The binder covered a largely hydrophobic surface on its target, a lipocalin/cytosolic fatty-acid binding domain-containing protein from Deuterostomia. A helical segment supplied proline, methionine and leucine side chains, while neighboring strands and loops added valines, isoleucines and backbone groups available for hydrogen bonding.

Target sequence: MAQLVGSWKLVRSESFEEYLKEMGVNTPMRKLATHMHPSCEIKRDGDSFSIKMNVPVITIHEQGFTIGVPFEDLLPNGLKQMTIARLEDENKIRFLEEEESDKPHVVVREVIGDEMIMTCSKGDVKCTRIFKRIEN

Starting sequence of the 94-residue minibinder: MLEEYAKAYRQLLKVVLAQRGMDFDLKVKGKYIIIVITKDEGKERIYLEFEYDYENRKFKLVREEGNEELAEEMGEKLRILLQYATDILIEVLN

Here is the predicted structure of the unmutated complex.
Amino acid sequence: MAQLVGSWKLVRSESFEEYLKEMGVNTPMRKLATHMHPSCEIKRDGDSFSIKMNVPVITIHEQGFTIGVPFEDLLPNGLKQMTIARLEDENKIRFLEEEESDKPHVVVREVIGDEMIMTCSKGDVKCTRIFKRIEN
Amino acid sequence: MLEEYAKAYRQLLKVVLAQRGMDFDLKVKGKYIIIVITKDEGKERIYLEFEYDYENRKFKLVREEGNEELAEEMGEKLRILLQYATDILIEVLN
């Protein structure tokens, strides 16, 4: 439970540019995004979560949602998607499209030790982003 | 140089501004980036003009017009965002 909550810093990404290409992100933006080093802040109140991805002075992505309740999520290409979050256990949350798709979009955030592993996929194309807990 | 970054700027701003309920148009003219932002179906509008100093690699907000509250909120934030993005783009594309 408290394992997901906290402040996190991106330390490593694998195949992120390939995932962004599959998501329709243009070449200069893919190069920009793969060299950003955002922090992530996760807060929880009951079944409701807030996840913010920040670079200096500005939040570049923000999600607010309740487990099991569809919400409007913003994709890396700037388009919106209706998403449902499942809490698979106290350290793992899975984000799925509300409607079935030929190329499923799935995001998983899982805490293992002092790392949060974010796996993003679109169809068969996958990336992994590793965050390390910022101590507070 | 700024023109070759225009696609990145547009896609970055699309992500940042969409979650704030804002639409925009972005144009690059030489050393200038011009961003027009609208909110509430055009009821609120601002014009922001940023000048890039190639020698010092710095953006400066040189002109802002329209809704004063929105311009104060977004002008400096967008200047810093453009600065951050451009510093990266210079290193990875050139």

The binder met this surface with two helices. Helix 1 ran from the target's Asn26 and Met29 to the strand carrying Ile60 and Glu62. Helix 2 ran from the target's Val57 past Met36 and Leu32 to Pro28. Each mutant was made from, and compared with, the working design, meaning the best design up to that point. All structures and outcomes were computed predictions, with no affinity measurements behind them.

## Mutant 1: Positions 20, 81 and 89

Arg20→Met + Leu81→Lys + Leu89→Lys replaced two binder residues that lay against the target's Ile58 and a third, Leu89, that touched its Leu32. The predicted effect was strongly negative. The mutant could not be placed reliably on the target, so its contacts were unknown. Bringing two charged lysines to hydrophobic partners was a plausible cause, although the loss of Arg20 may have contributed.

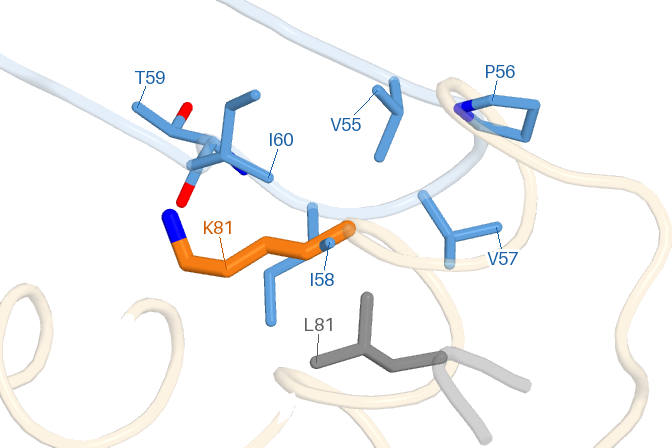
Leu81→Lys is shown with the mutant laid onto the earlier design's pose, the old side chain gray, the new one orange and target residues Val55 through Ile60 blue. The close-ups each come from a single predicted structure, whose polar contacts are dashed; the text counts only contacts that most of the models share.

## Mutant 2: Positions 7, 59 and 60

In Lys7→Ala + Phe59→Met + Lys60→Arg, only Lys7 had a lasting target contact, a hydrogen bond from its backbone to Asn26. The mutant was superior by the score and became the working design. Ala7 kept that bond, which needed no particular side chain, and the binder's Gln11 now also rested against Asn26. Met59 and Arg60, on a binder strand, made no lasting contact. A short, helix-favoring alanine may have eased the fit, but no swap could be credited individually.

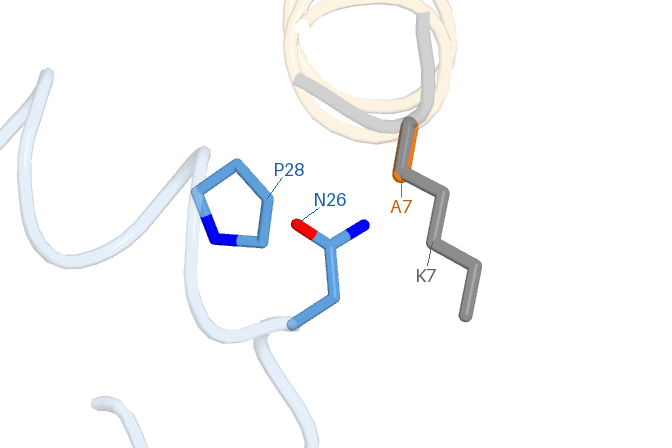
Lys7→Ala is shown beside the target's Asn26 and Pro28.

## Mutant 3: Positions 7, 12 and 84

Ala7→Glu + Leu12→Phe + Tyr84→Glu altered both helices. Ala7 had bonded to the target's Asn26 and Leu12 had touched Met29, while Tyr84 had covered Met36, Val55 and Pro56 and hydrogen-bonded to the His37 backbone. By the score, this mutant was far inferior. Phe12 reached Met29, Leu32, Met36 and Ile60, but Glu7 only grazed Asn26 and Glu84 held no stable contact. Glutamate was probably a poor substitute for an aromatic ring on that nonpolar patch.

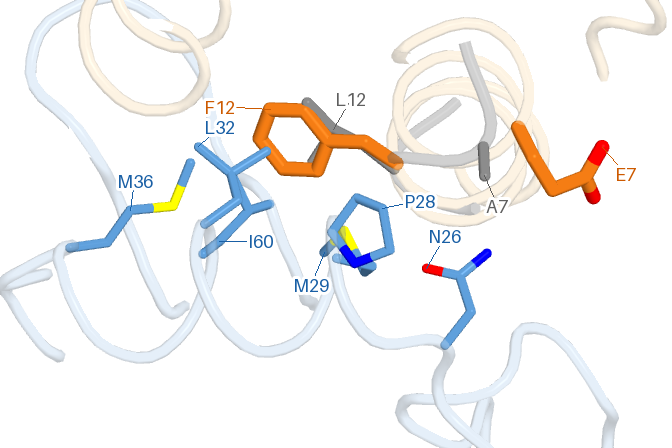
Leu12→Phe + Ala7→Glu appear with the target's Asn26, Pro28, Met29, Leu32, Met36 and Ile60.

## Mutant 4: Positions 7, 12 and 89

Ala7→Lys + Leu12→Trp + Leu89→Met changed residues that met the target's Asn26, Met29 and Leu32, respectively. A large negative effect was predicted. Lys7 kept the backbone bond, and Trp12 and Met89 both touched more of the target than the leucines had. However, the binder's Gln19 and Arg20 lost hydrogen bonds to the backbone of Ile60 and Thr59. The bulky indole may have propped helix 1 away from that target strand.

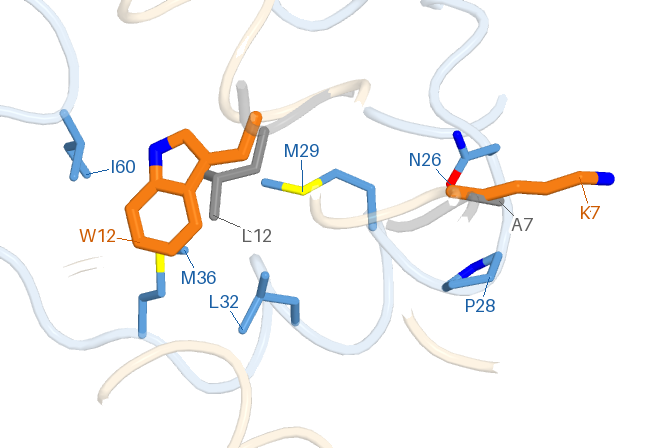
Leu12→Trp + Ala7→Lys are drawn among the target's Asn26, Pro28, Met29, Leu32, Met36 and Ile60.

## Mutant 5: Position 93

The single swap Leu93→Glu replaced a leucine that rested on the target's Pro28 and Lys31. It was inferior by the score. Glu93 made no persistent contact, even though a salt bridge to Lys31 might have seemed possible. The proline ring and the lysine's hydrocarbon stem apparently suited a nonpolar partner better.

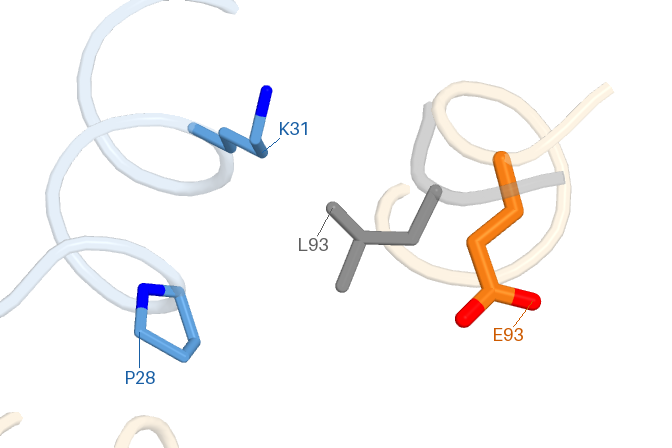
Leu93→Glu is shown next to the target's Pro28 and Lys31.

## Mutant 6: Positions 8 and 89

Before Ala8→Thr + Leu89→Ile, the alanine sat against the target's Pro28 and Met29, and the leucine against Leu32. The predicted effect was sharply negative. Thr8 touched Pro28 and Leu32, Ile89 lost steady contact, and the binder's Ala7 and Gln11 gave up their hydrogen bonds to Asn26. Both new side chains branched at the beta carbon, and bulk so near the backbone may have shifted the helices.

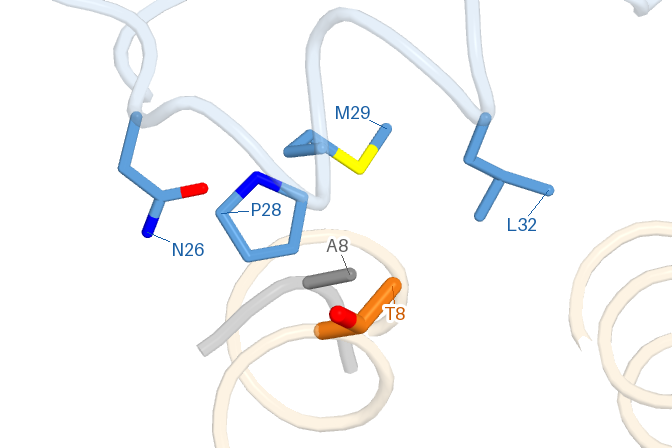
Ala8→Thr appears with the target's Asn26, Pro28, Met29 and Leu32.

## Mutant 7: Position 80

Ile80→Ala shortened a helix 2 side chain that leaned on the target's Val57. The predicted effect was positive, and the swap joined those of mutant 2 in the working design. Ala80 still touched Val57, although the binder's Leu81 left the target's Ile58. The contacts alone did not explain the gain; reduced crowding or alanine's greater helix propensity might have been responsible.

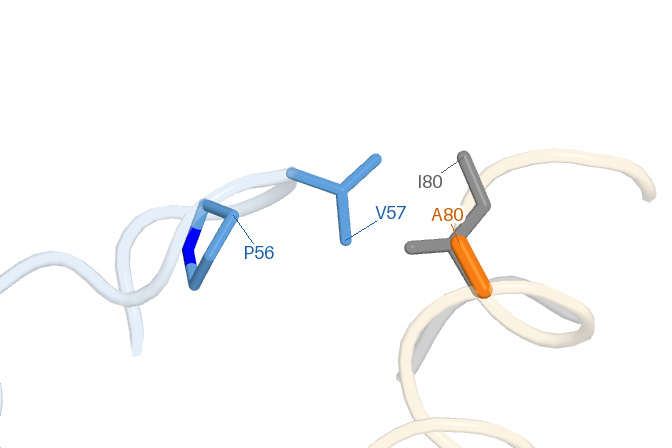
Ile80→Ala is drawn beside the target's Pro56 and Val57.

## Mutant 8: Position 19

Gln19→Thr replaced a helix 1 glutamine that touched the target's His61 and hydrogen-bonded to the backbone of Ile60 and Glu62. The predicted effect was about neutral, so the working design was retained. Thr19 lay against Glu62 without either bond, and the binder's Leu81 regained Ile58. The glutamine's bonds may have been worth little more than the bonds to water they displaced.

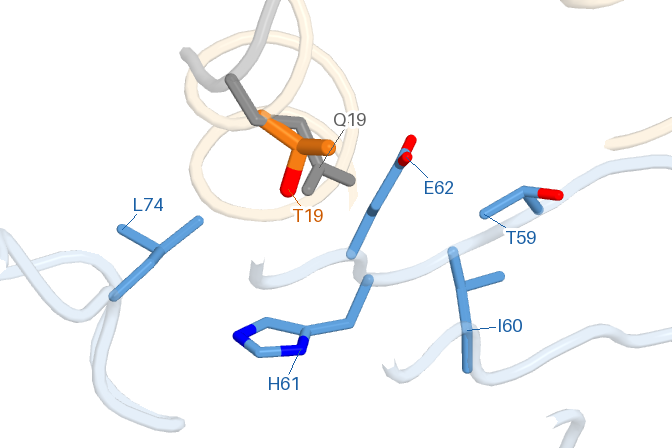
Gln19→Thr is shown with target residues Thr59 through Glu62 and Leu74.

## Mutant 9: Positions 7, 12 and 15

Ala7→Thr + Leu12→Ile + Val15→Trp changed the helix 1 partners of the target's Asn26, Met29 and Leu74. The result was far inferior by the score. Trp15 spread over Met29, Ile60, Leu74 and Pro76, and Ile12 moved to Leu32 and Met36. Thr7 only brushed Asn26 and Pro28, and the binder's Gln11 lost its bonds to the Gly24 and Asn26 backbone. The new packing seemingly came at the expense of that loop.

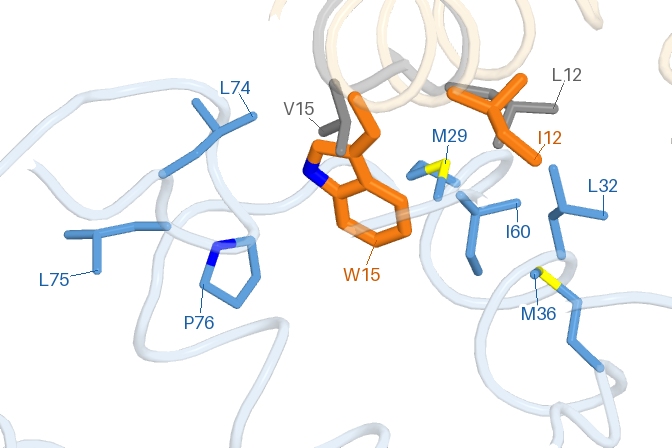
Val15→Trp + Leu12→Ile appear with the target's Met29, Leu32, Met36, Ile60 and Leu74 through Pro76.

## Mutant 10: Positions 4, 85 and 88

In Glu4→Phe + Ala85→Met + Ile88→Trp, the glutamate had scarcely reached the target's Pro28, while the other two residues both contacted Leu32. The predicted effect was large and negative. Phe4 stayed marginal, Met85 and Trp88 kept Leu32, and Trp88 added His35. These contacts offered no clear explanation, though enlarging two neighbors on one helix face could have crowded them.

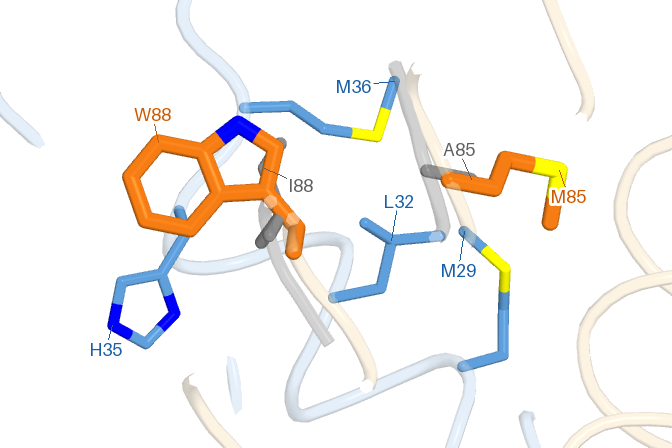
Ile88→Trp + Ala85→Met are shown with the target's Met29, Leu32, His35 and Met36.

## Mutant 11: Positions 8, 15 and 84

Ala8→Val + Val15→Thr + Tyr84→Met replaced the alanine on the target's Pro28 and Met29, the valine on Leu74, and the tyrosine on Met36, Val55 and Pro56. By the score, it was greatly inferior to the working design. The new residues kept all those partners except Pro56, but the binder's Ala7 lost its bond to Asn26, and Gln11 its bond to Gly24. As in mutant 6, a branched residue at position 8 may have pushed helix 1 off the loop.

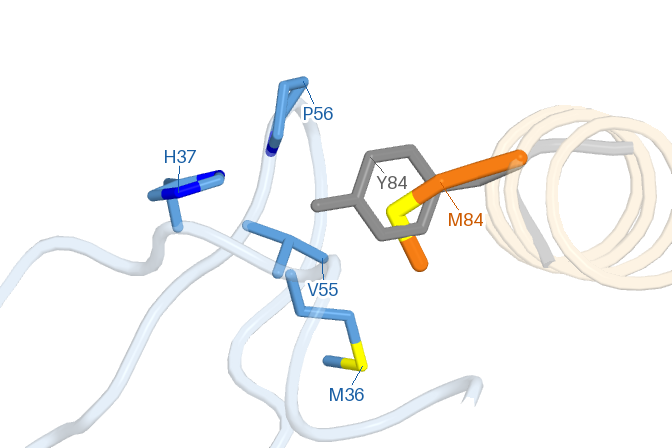
Tyr84→Met is drawn with the target's Met36, His37, Val55 and Pro56.

## Mutant 12: Positions 4, 12 and 89

Glu4→Asp + Leu12→Glu + Leu89→Ile involved a glancing contact with the target's Pro28 and the leucines on Met29 and Leu32. The predicted effect was heavily negative, and no dependable binding arrangement emerged. Glu12 was the likeliest cause, since burying a carboxylate among nonpolar residues would strip away its water without compensation.

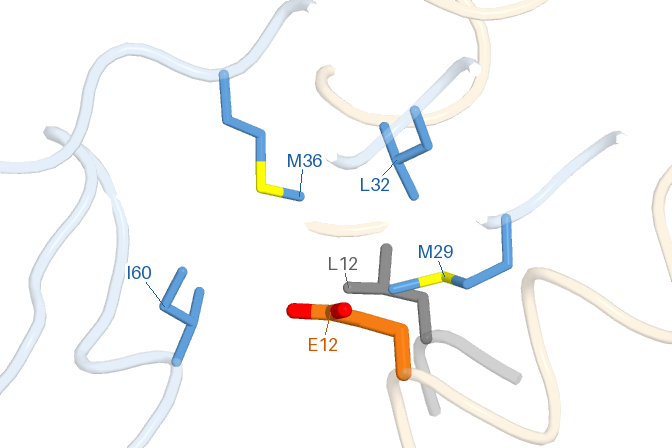
Leu12→Glu appears with the target's Met29, Leu32, Met36 and Ile60.

## Mutant 13: Positions 8, 88 and 92

Ala8→Ser + Ile88→Met + Val92→Ile all faced the target's helix, where Ala8 had touched Pro28 and Met29, Ile88 had touched Leu32, and Val92 had met Lys31 and His35. This combination proved far inferior by the score. Met88 and Ile92 kept the earlier partners, with Met88 adding His35, but Ser8 only skimmed the surface, and hydrogen bonds to Gly24 and Asn26 disappeared. Even a small hydroxyl group may have been unwelcome at position 8.

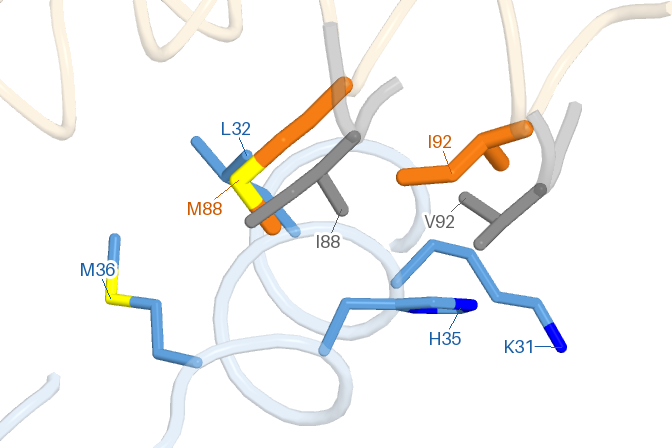
Ile88→Met + Val92→Ile are drawn beside the target's Lys31, Leu32, His35 and Met36.

## Mutant 14: Positions 12 and 92

Leu12→Tyr + Val92→Glu replaced the leucine on the target's Met29 and the valine on Lys31 and His35. A strongly negative effect was predicted. Tyr12 extended to Leu32, Met36 and Ile60, and Glu92 hydrogen-bonded to His35 but left Lys31. The binder's Ala7 and Gln11 lost bonds to the loop. As with phenylalanine and tryptophan, a ring at position 12 coincided with broken hydrogen bonds along helix 1, suggesting that it acted as a wedge.

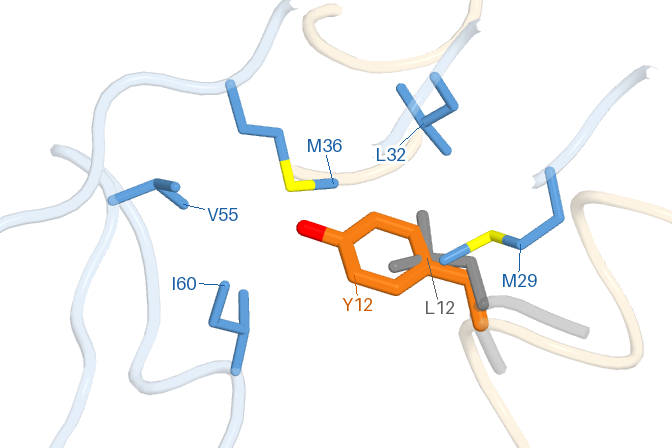
Leu12→Tyr is shown among the target's Met29, Leu32, Met36, Val55 and Ile60.

## Mutant 15: Positions 18 and 19

Ala18→Gly + Gln19→Thr changed an alanine with no regular target contact and the glutamine that engaged the target's Ile60, His61 and Glu62. The pair was superior by the score and entered the working design. Gly18 lightly touched Leu74, while Thr19 lay against His61 and bonded to the Glu62 backbone. The binder's Val15 also gained His61, and Leu81 regained Ile58. Because Gln19→Thr alone had been about neutral, the glycine appeared to matter, perhaps by letting this part of the helix settle against the strand.

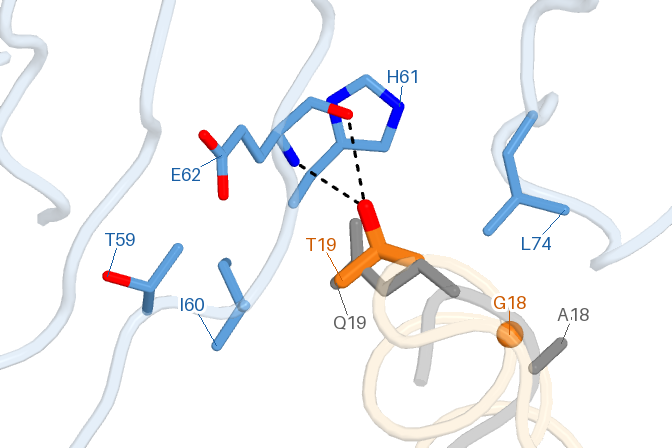
Gln19→Thr + Ala18→Gly appear with target residues Thr59 through Glu62 and Leu74.

## Mutant 16: Positions 19, 84 and 90

Thr19→Gln + Tyr84→Lys + Ile90→Val replaced the threonine at the target's His61 and Glu62, the tyrosine on Met36 and Val55, and an isoleucine without a consistent contact. The score marked this mutant as far inferior. Gln19 bonded to the backbone of Thr59, Ile60 and Glu62, but neither Lys84 nor Val90 held on to the target. Losing the aromatic ring probably outweighed the added hydrogen bonds.

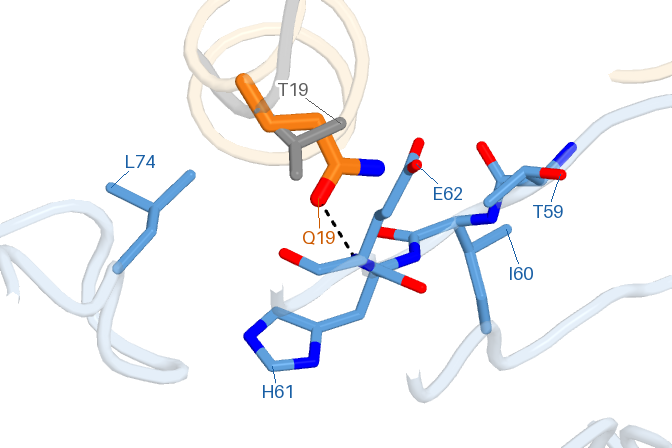
Thr19→Gln is drawn alongside target residues Thr59 through Glu62 and Leu74.

## The resulting design

The best design overall was mutant 15, carrying Lys7→Ala + Ala18→Gly + Gln19→Thr + Phe59→Met + Lys60→Arg + Ile80→Ala. It was far superior to the start by the score, and its interface was predicted with confidence.

Final sequence: MLEEYAAAYRQLLKVVLGTRGMDFDLKVKGKYIIIVITKDEGKERIYLEFEYDYENRKMRLVREEGNEELAEEMGEKLRALLQYATDILIEVLN

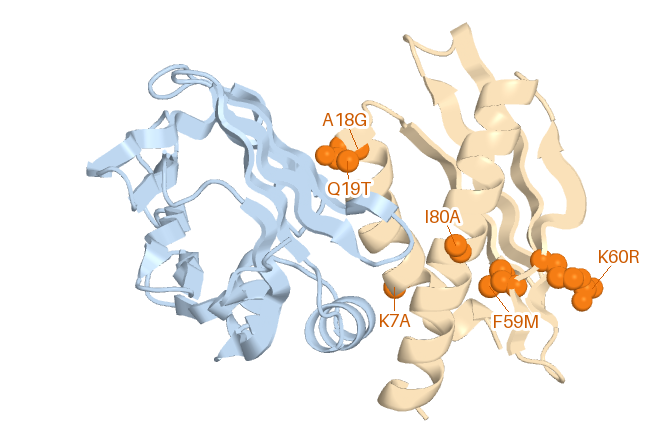
The whole final complex is shown with the target pale blue, the binder pale orange and the side chains that differ from the start as orange spheres.

On helix 1, the predictions favored a close fit that preserved hydrogen bonds from the binder's Ala7 and Gln11 to the target's Gly24–Asn26 loop. That fit went with alanine at position 8, leucine at 12 and valine at 15. Farther along, glycine at 18 paired well with threonine at 19, which joined Arg20 in bonding to the target strand's backbone.

On helix 2, they favored a mostly nonpolar face: a small alanine at 80 against the target's Val57, an aromatic tyrosine at 84 over Met36 and Val55, and Ala85, Ile88 and Leu89 around the target's Leu32. The binder's Val92 and Leu93 completed the cover over Pro28, Lys31 and His35.

The predictions disfavored charges at these nonpolar contacts, aromatic rings at position 12 and larger residues at position 8. Of these cautions, only the one against Glu93 rested on an isolated swap; the others were inferred from combined swaps. Overall, this target was predicted to prefer side chains that fitted without disturbing their neighbors over larger ones that simply touched more surface.